Engineer: The target is a DUF4188 domain-containing protein from the Patescibacteria group, and the binder is a nanobody.

Target sequence: MHLRQDRLGQLYSIDRGGRYAIFRETVRNKKTADKPVVLVVGFRLKVLRSSPFFHWLFERLCILTTPFWSGFRGFMIKLWMVNTKTKDYLGIYKWSGKENARIYVENLSKVLHLVSTYGSVWYEIVTSTEFEKYLTRRKQ

Starting nanobody: QVQLVESGGGLVQPGRSLRLSCAASGYDLGVVPSAWYRQAPGKQRELVASIDRYGNTNYADSVKGRFTISRDNGKNTVYLQMNSLKPEDTAVYYCNVNDGLYWGQGTQVTVSS

Backbone model:
Amino acid sequence: MHLRQDRLGQLYSIDRGGRYAIFRETVRNKKTADKPVVLVVGFRLKVLRSSPFFHWLFERLCILTTPFWSGFRGFMIKLWMVNTKTKDYLGIYKWSGKENARIYVENLSKVLHLVSTYGSVWYEIVTSTEFEKYLTRRKQ
Amino acid sequence: QVQLVESGGGLVQPGRSLRLSCAASGYDLGVVPSAWYRQAPGKQRELVASIDRYGNTNYADSVKGRFTISRDNGKNTVYLQMNSLKPEDTAVYYCNVNDGLYWGQGTQVTVSS
């Protein structure tokens, strides 16, 4: 696992609306070619979303779980993103295998519902577009 | 394309204040570290102040207590408030984002009687 720095700060608009900036990119060191898919996950933290301290704390806890990302079957890339106005979080992933992505996001969704505003958790698995093309089409 | 535009430099007398601005377009300053560097003639470029994504700041010893870095995310602009200016603060000041990835054009600050 390593951090890619050259895309940080870049702006993307997704189909559901909103403008998101990349604040972290985590990349698996070894690549696989098993039918990659794009996983998109969005959520809004509960009552504390306006506090820089609690956003800092939340992101630190997520970073501490980074070693576990490398253990998840099929993980390749995670773009960690935040909405420029609302501070809602977005993850855009490259995942090897649709089933692997589905298993991950179903488990992640359970955790996100505990910390997120009611009704704010959503996800989408995109099989029709390659990861870099998905990004390029949405780059601001 | 990412653009960083610095402004606010000039000629001032010792003891006066200036505020430098660095406005970004095509890029969100709120998610990466920003910094001000300066370079005096014949010297190497040196870090003056930095601010991370969360607002934590760091300063060179030579400017602590006199300079303040800040960021306005609504205007996508980072500032350097320079108080109690001294002749040794004379330099070209550069805005930098994402740990050296992007640099502004530089703005001249001259502190002279």

Where is the site?

Analyst: It spans the target's loop residues Gln5, Asp6, Leu8 and Thr84, a strand surface including Gly9, Leu11, Ala21 and Phe23, and a helical patch with His55, Trp56 and Glu59. Numbering runs sequentially along each chain, without an antibody scheme. All structures and binding outcomes here are computed predictions, not measurements.

Engineer: What does Tyr54Trp do in the binder's CDR2?

Analyst: It is predicted to strengthen binding greatly. Tyrosine rests against the target's Trp56 and hydrogen bonds to Glu59. Tryptophan gives up that bond but lies against His55, Trp56 and Glu59, so its broader ring probably gains by covering more of the helix. This variant becomes the running best.

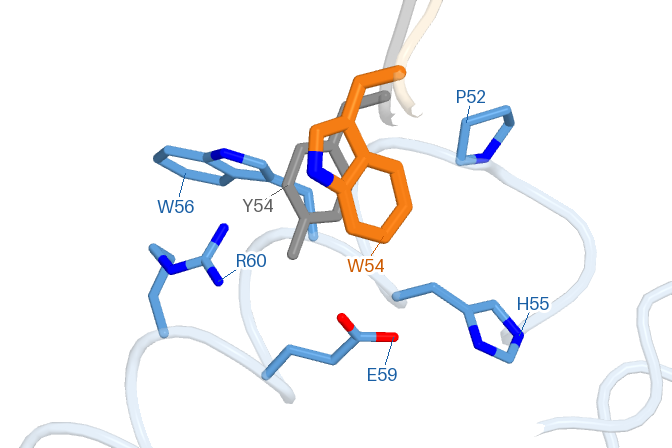
Tyr54Trp, with the old side chain gray, the new one orange, and target residues including His55, Trp56 and Glu59 blue. Only one of the repeated predictions is pictured each time, with dashes for its possible hydrogen bonds; the text goes by what most predictions agree on, which may be fewer bonds.

Engineer: And Tyr27Val, in CDR1?

Analyst: Predicted affinity increases. Tyrosine contacts the target's Leu8 and Gly9 and hydrogen bonds to the Leu8 backbone, whereas valine keeps only the Gly9 contact. Meanwhile, binder Tyr102 gains a hydrogen bond to the backbone of target Asp6. That may compensate, since the local losses alone don't explain the gain. Val27 joins Trp54 in the running best.

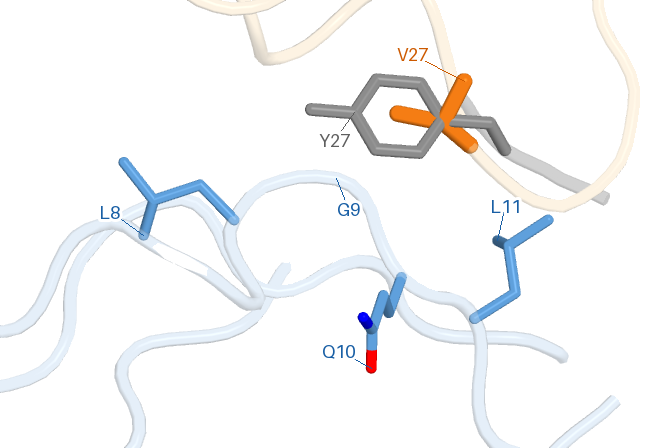
Tyr27Val beside target Leu8, Gly9, Gln10 and Leu11.

Engineer: How does Trp54Lys fare?

Analyst: The predicted effect is strongly negative. The ring that covers target His55, Trp56 and Glu59 is gone, and the nanobody can no longer be placed reliably. A positive charge that might pair with Glu59 appears to be no substitute.

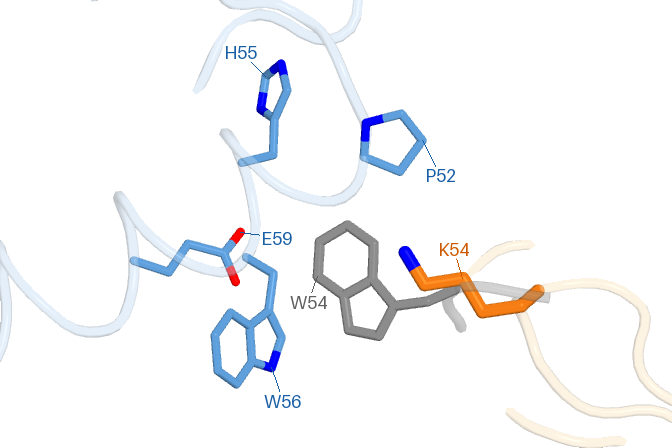
Trp54Lys with target His55, Trp56 and Glu59.

Engineer: What about Trp54Arg?

Analyst: The modelled interface deteriorates sharply. In place of tryptophan's packing, arginine brings a positive charge near the target's Arg60, where repulsion is likely. Binder Tyr102 gains a hydrogen bond to target Gln10, but binder Asp28 loses both its packing and its hydrogen bond with target Thr84.

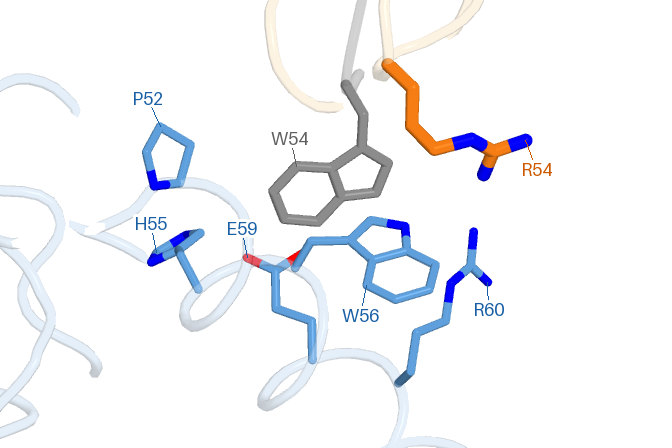
Trp54Arg near target Trp56, Glu59 and Arg60.

Engineer: What happens with Val31Glu in CDR1?

Analyst: It is predicted to impair binding severely. Valine sits against the target's Ala21 and Phe23, while the glutamate variant has no dependable bound arrangement. The likely cost is pressing a charge, which prefers water, onto a nonpolar patch.

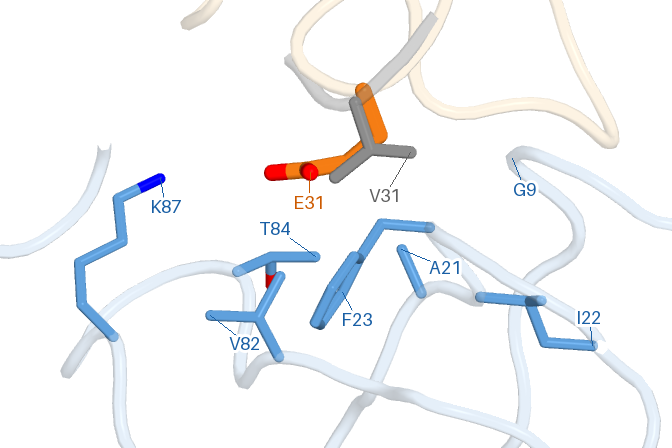
Val31Glu with target Ala21, Phe23 and Val82.

Engineer: And Asn98Ser, in CDR3?

Analyst: Predicted affinity decreases. Asparagine hydrogen bonds to the backbone of target Gln5. Serine seems too short to reach it and only grazes Leu8. A new bond from binder Tyr102 to target Gln10 does not make up the difference.

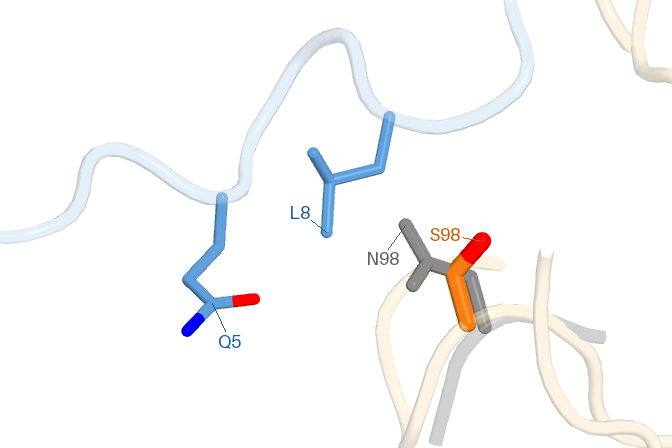
Asn98Ser beside target Gln5 and Leu8.

Engineer: What does Trp54Met do?

Analyst: It is predicted to weaken binding greatly. Methionine still meets target Trp56 but drops His55 and Glu59, and binder Asp28 loses its hydrogen bond to target Thr84. This suggests that a flexible hydrophobic chain cannot stand in for a broad, flat ring.

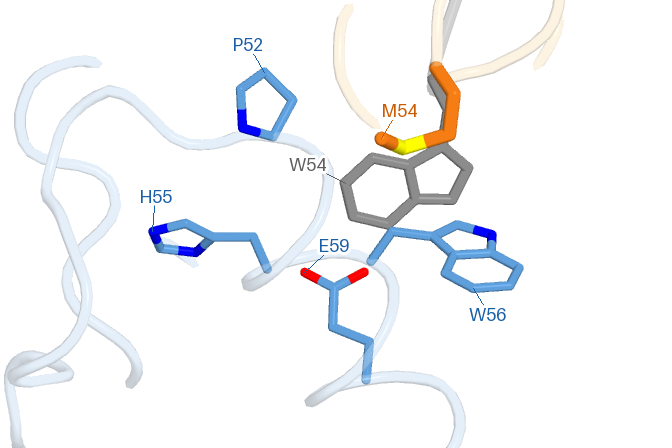
Trp54Met with target His55, Trp56 and Glu59.

Engineer: How about Arg53Lys, next door in CDR2?

Analyst: Predicted affinity decreases steeply. Arginine does two jobs, forming a salt bridge with target Glu59 and lying against Phe23. Lysine keeps only the salt bridge, perhaps because it lacks arginine's flat guanidinium group. The loss comes despite a new hydrogen bond from binder Tyr102 to target Gln10.

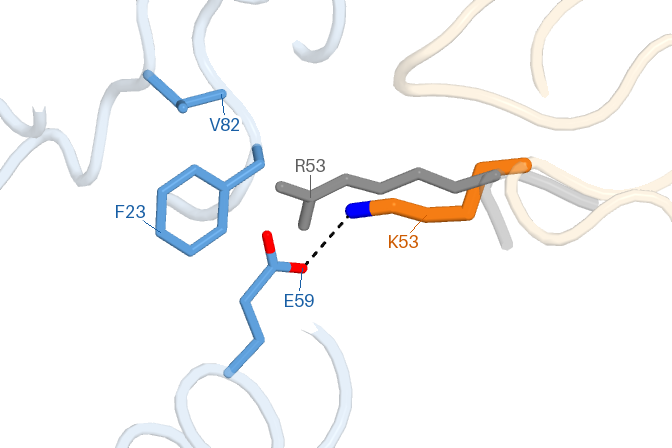
Arg53Lys with target Phe23, Glu59 and Val82.

Engineer: And Arg53Ala?

Analyst: The predicted effect is heavily negative, and the nanobody's placement becomes uncertain. A methyl group presumably supplies neither the salt bridge to target Glu59 nor the reach to Phe23.

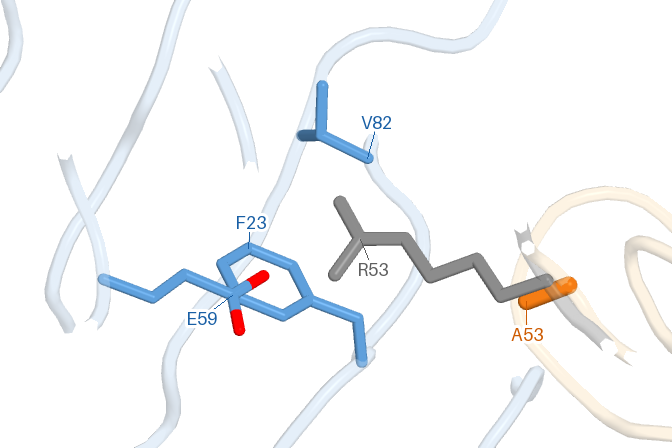
Arg53Ala near target Phe23 and Glu59.

Engineer: What comes of Gly26Ser in CDR1?

Analyst: Predicted affinity is essentially unchanged. Glycine only brushes the target's Gln10 and Gly9, and serine adds equally faint contacts with Leu11 and Gln140. The position looks peripheral, and the running best keeps glycine.

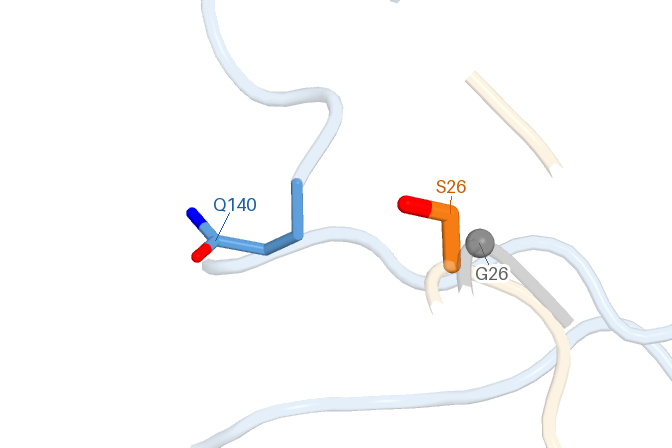
Gly26Ser with target Gln140.

Engineer: What about Asn98Ile?

Analyst: The modelled interface deteriorates. Isoleucine trades the hydrogen bond to the target's Gln5 backbone for packing against Gln5 and Leu8. Packing is also lost between binder Asp28 and target Thr84, and between binder Leu101 and target Asp6. Taken with serine, this suggests the position needs both polarity and reach.

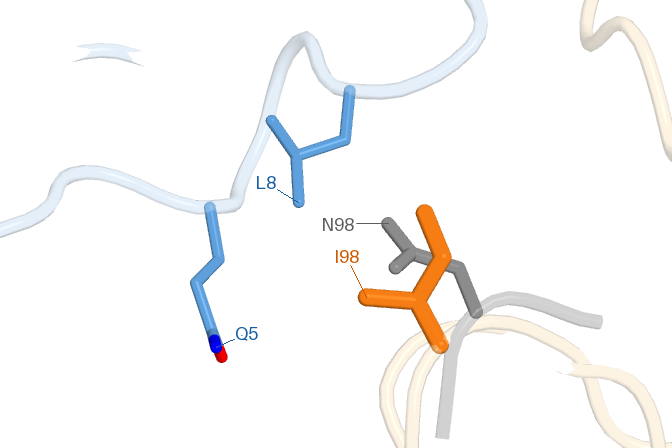
Asn98Ile beside target Gln5 and Leu8.

Engineer: How does Arg53Leu compare with the running best?

Analyst: It is predicted to impair binding greatly, leaving no trustworthy model of the complex. Leucine could in principle suit target Phe23, but it has no charge to pair with Glu59.

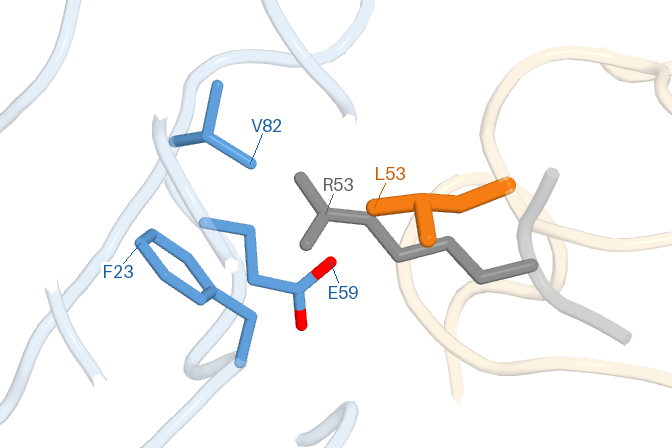
Arg53Leu with target Phe23, Glu59 and Val82.

Engineer: And Arg53Ile?

Analyst: Again, predicted affinity decreases sharply. The placement is too uncertain to read contacts from, but a branched hydrocarbon cannot reproduce arginine's salt bridge to target Glu59.

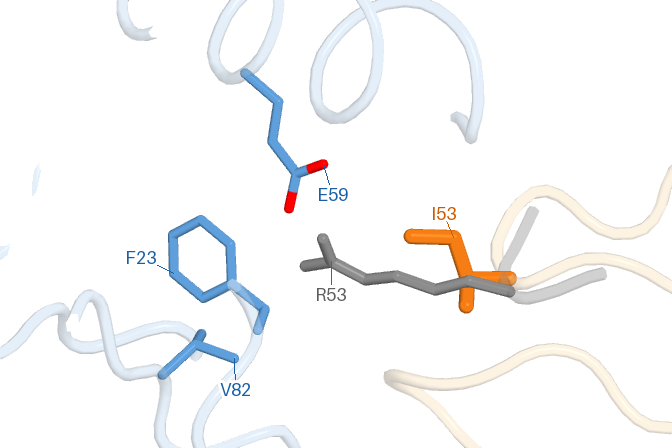
Arg53Ile near target Phe23 and Glu59.

Engineer: What does Val31Phe do?

Analyst: The modelled interface deteriorates markedly. Phenylalanine keeps valine's contacts with target Ala21 and Phe23 and adds Val82. However, binder Asp28 loses its packing against target Leu11 and Ala21 and its hydrogen bond to Thr84. The bulky ring probably pushes the neighbouring part of CDR1 out of position.

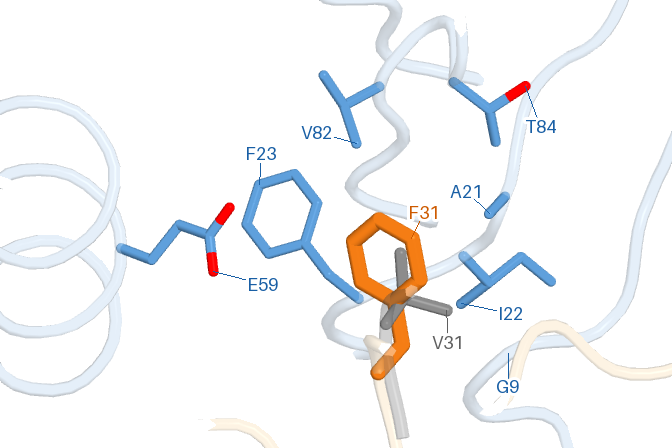
Val31Phe among target Ala21, Phe23, Val82 and Thr84.

Engineer: What about Asp28Tyr, in the same loop?

Analyst: This replacement is predicted to improve binding. Like aspartate, tyrosine makes a backbone-to-backbone hydrogen bond with target Gly9 and contacts Leu11, Ala21 and Thr84. Its other hydrogen bond goes to Lys87 instead of Thr84, and binder Tyr102 loses its bond to the backbone of target Asp6. An aromatic ring may suit this partly nonpolar surface better than a carboxylate does. The running best now carries Tyr27Val/Asp28Tyr/Tyr54Trp.

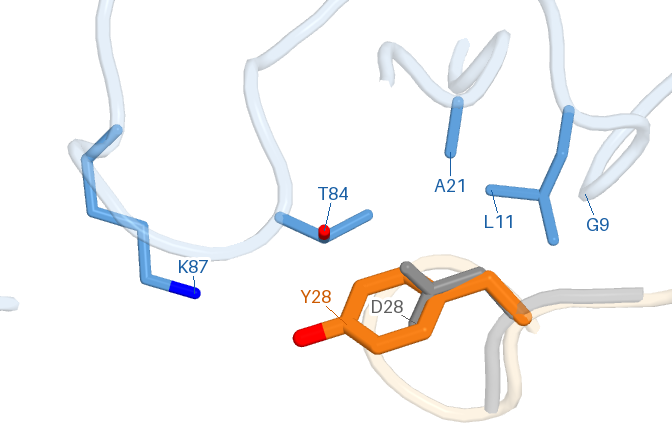
Asp28Tyr with target Gly9, Leu11, Ala21, Thr84 and Lys87.

Engineer: How does Arg53Lys behave with Tyr28 in place?

Analyst: It is predicted to weaken binding, though by less than before. Lysine again holds the salt bridge to target Glu59 and loses Phe23, and binder Val31 also comes away from target Ala21. Charge alone seems insufficient in either background.

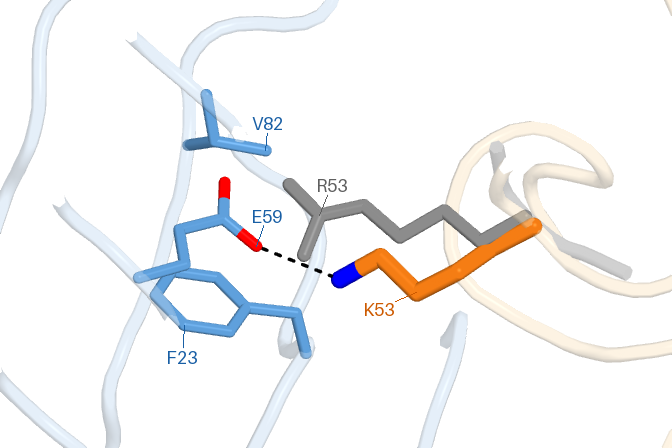
Arg53Lys beside target Phe23, Glu59 and Val82.

Engineer: And Trp54Asn?

Analyst: The predicted effect is negative. Where tryptophan covers target His55, Trp56 and Glu59, the small amide only skims Trp56, and binder Val31 loses its contact with target Ala21. Reduced coverage of the helix is again the likely cause.

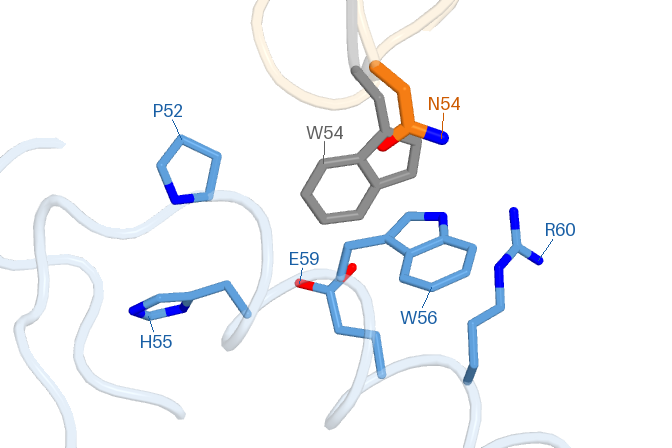
Trp54Asn with target His55, Trp56 and Glu59.

Engineer: Which design is best overall?

Analyst: It is Tyr27Val/Asp28Tyr/Tyr54Trp, which has a confidently modelled interface and is predicted to bind far more strongly than the starting nanobody.

Final sequence: QVQLVESGGGLVQPGRSLRLSCAASGVYLGVVPSAWYRQAPGKQRELVASIDRWGNTNYADSVKGRFTISRDNGKNTVYLQMNSLKPEDTAVYYCNVNDGLYWGQGTQVTVSS

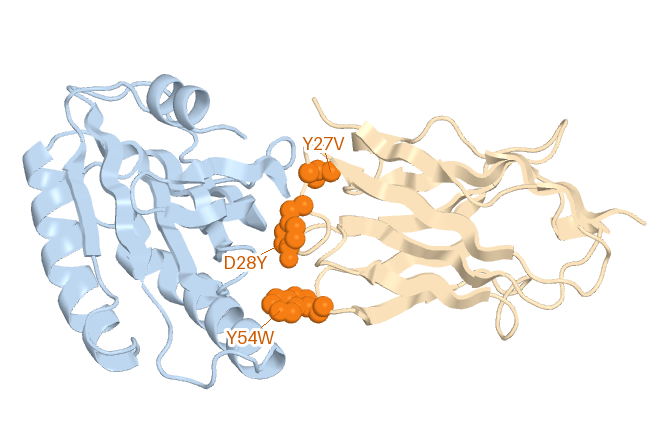
The whole final complex, with the target pale blue, the binder pale orange and the side chains of Tyr27Val/Asp28Tyr/Tyr54Trp as orange spheres.

Engineer: So what does this target want from a binder?

Analyst: In CDR2, the predictions favor a broad aromatic at position 54, with tryptophan best among those tried, to cover the target's His55, Trp56 and Glu59. Beside it they favor Arg53, which both pairs with target Glu59 and rests against Phe23.

In CDR1, they favor tyrosine at 28, lying over target Leu11 and Ala21 and bonding to Lys87, and a compact nonpolar valine at 31 against target Ala21 and Phe23. Valine is preferred to tyrosine at binder position 27, for less clear reasons, while 26 tolerates glycine or serine. In CDR3, they favor Asn98 for its bond to the target's Gln5 backbone. Binder Val32 and Leu101 contact target Leu8 and Asp6 respectively, but no variant tests them.

The predictions argue against positively charged, slender or small side chains at binder position 54, lysine or aliphatic residues at 53, negative charge or bulk at 31, and replacements at 98 that give up the hydrogen bond. They also caution against chasing an extra contact that costs a neighbouring residue its own.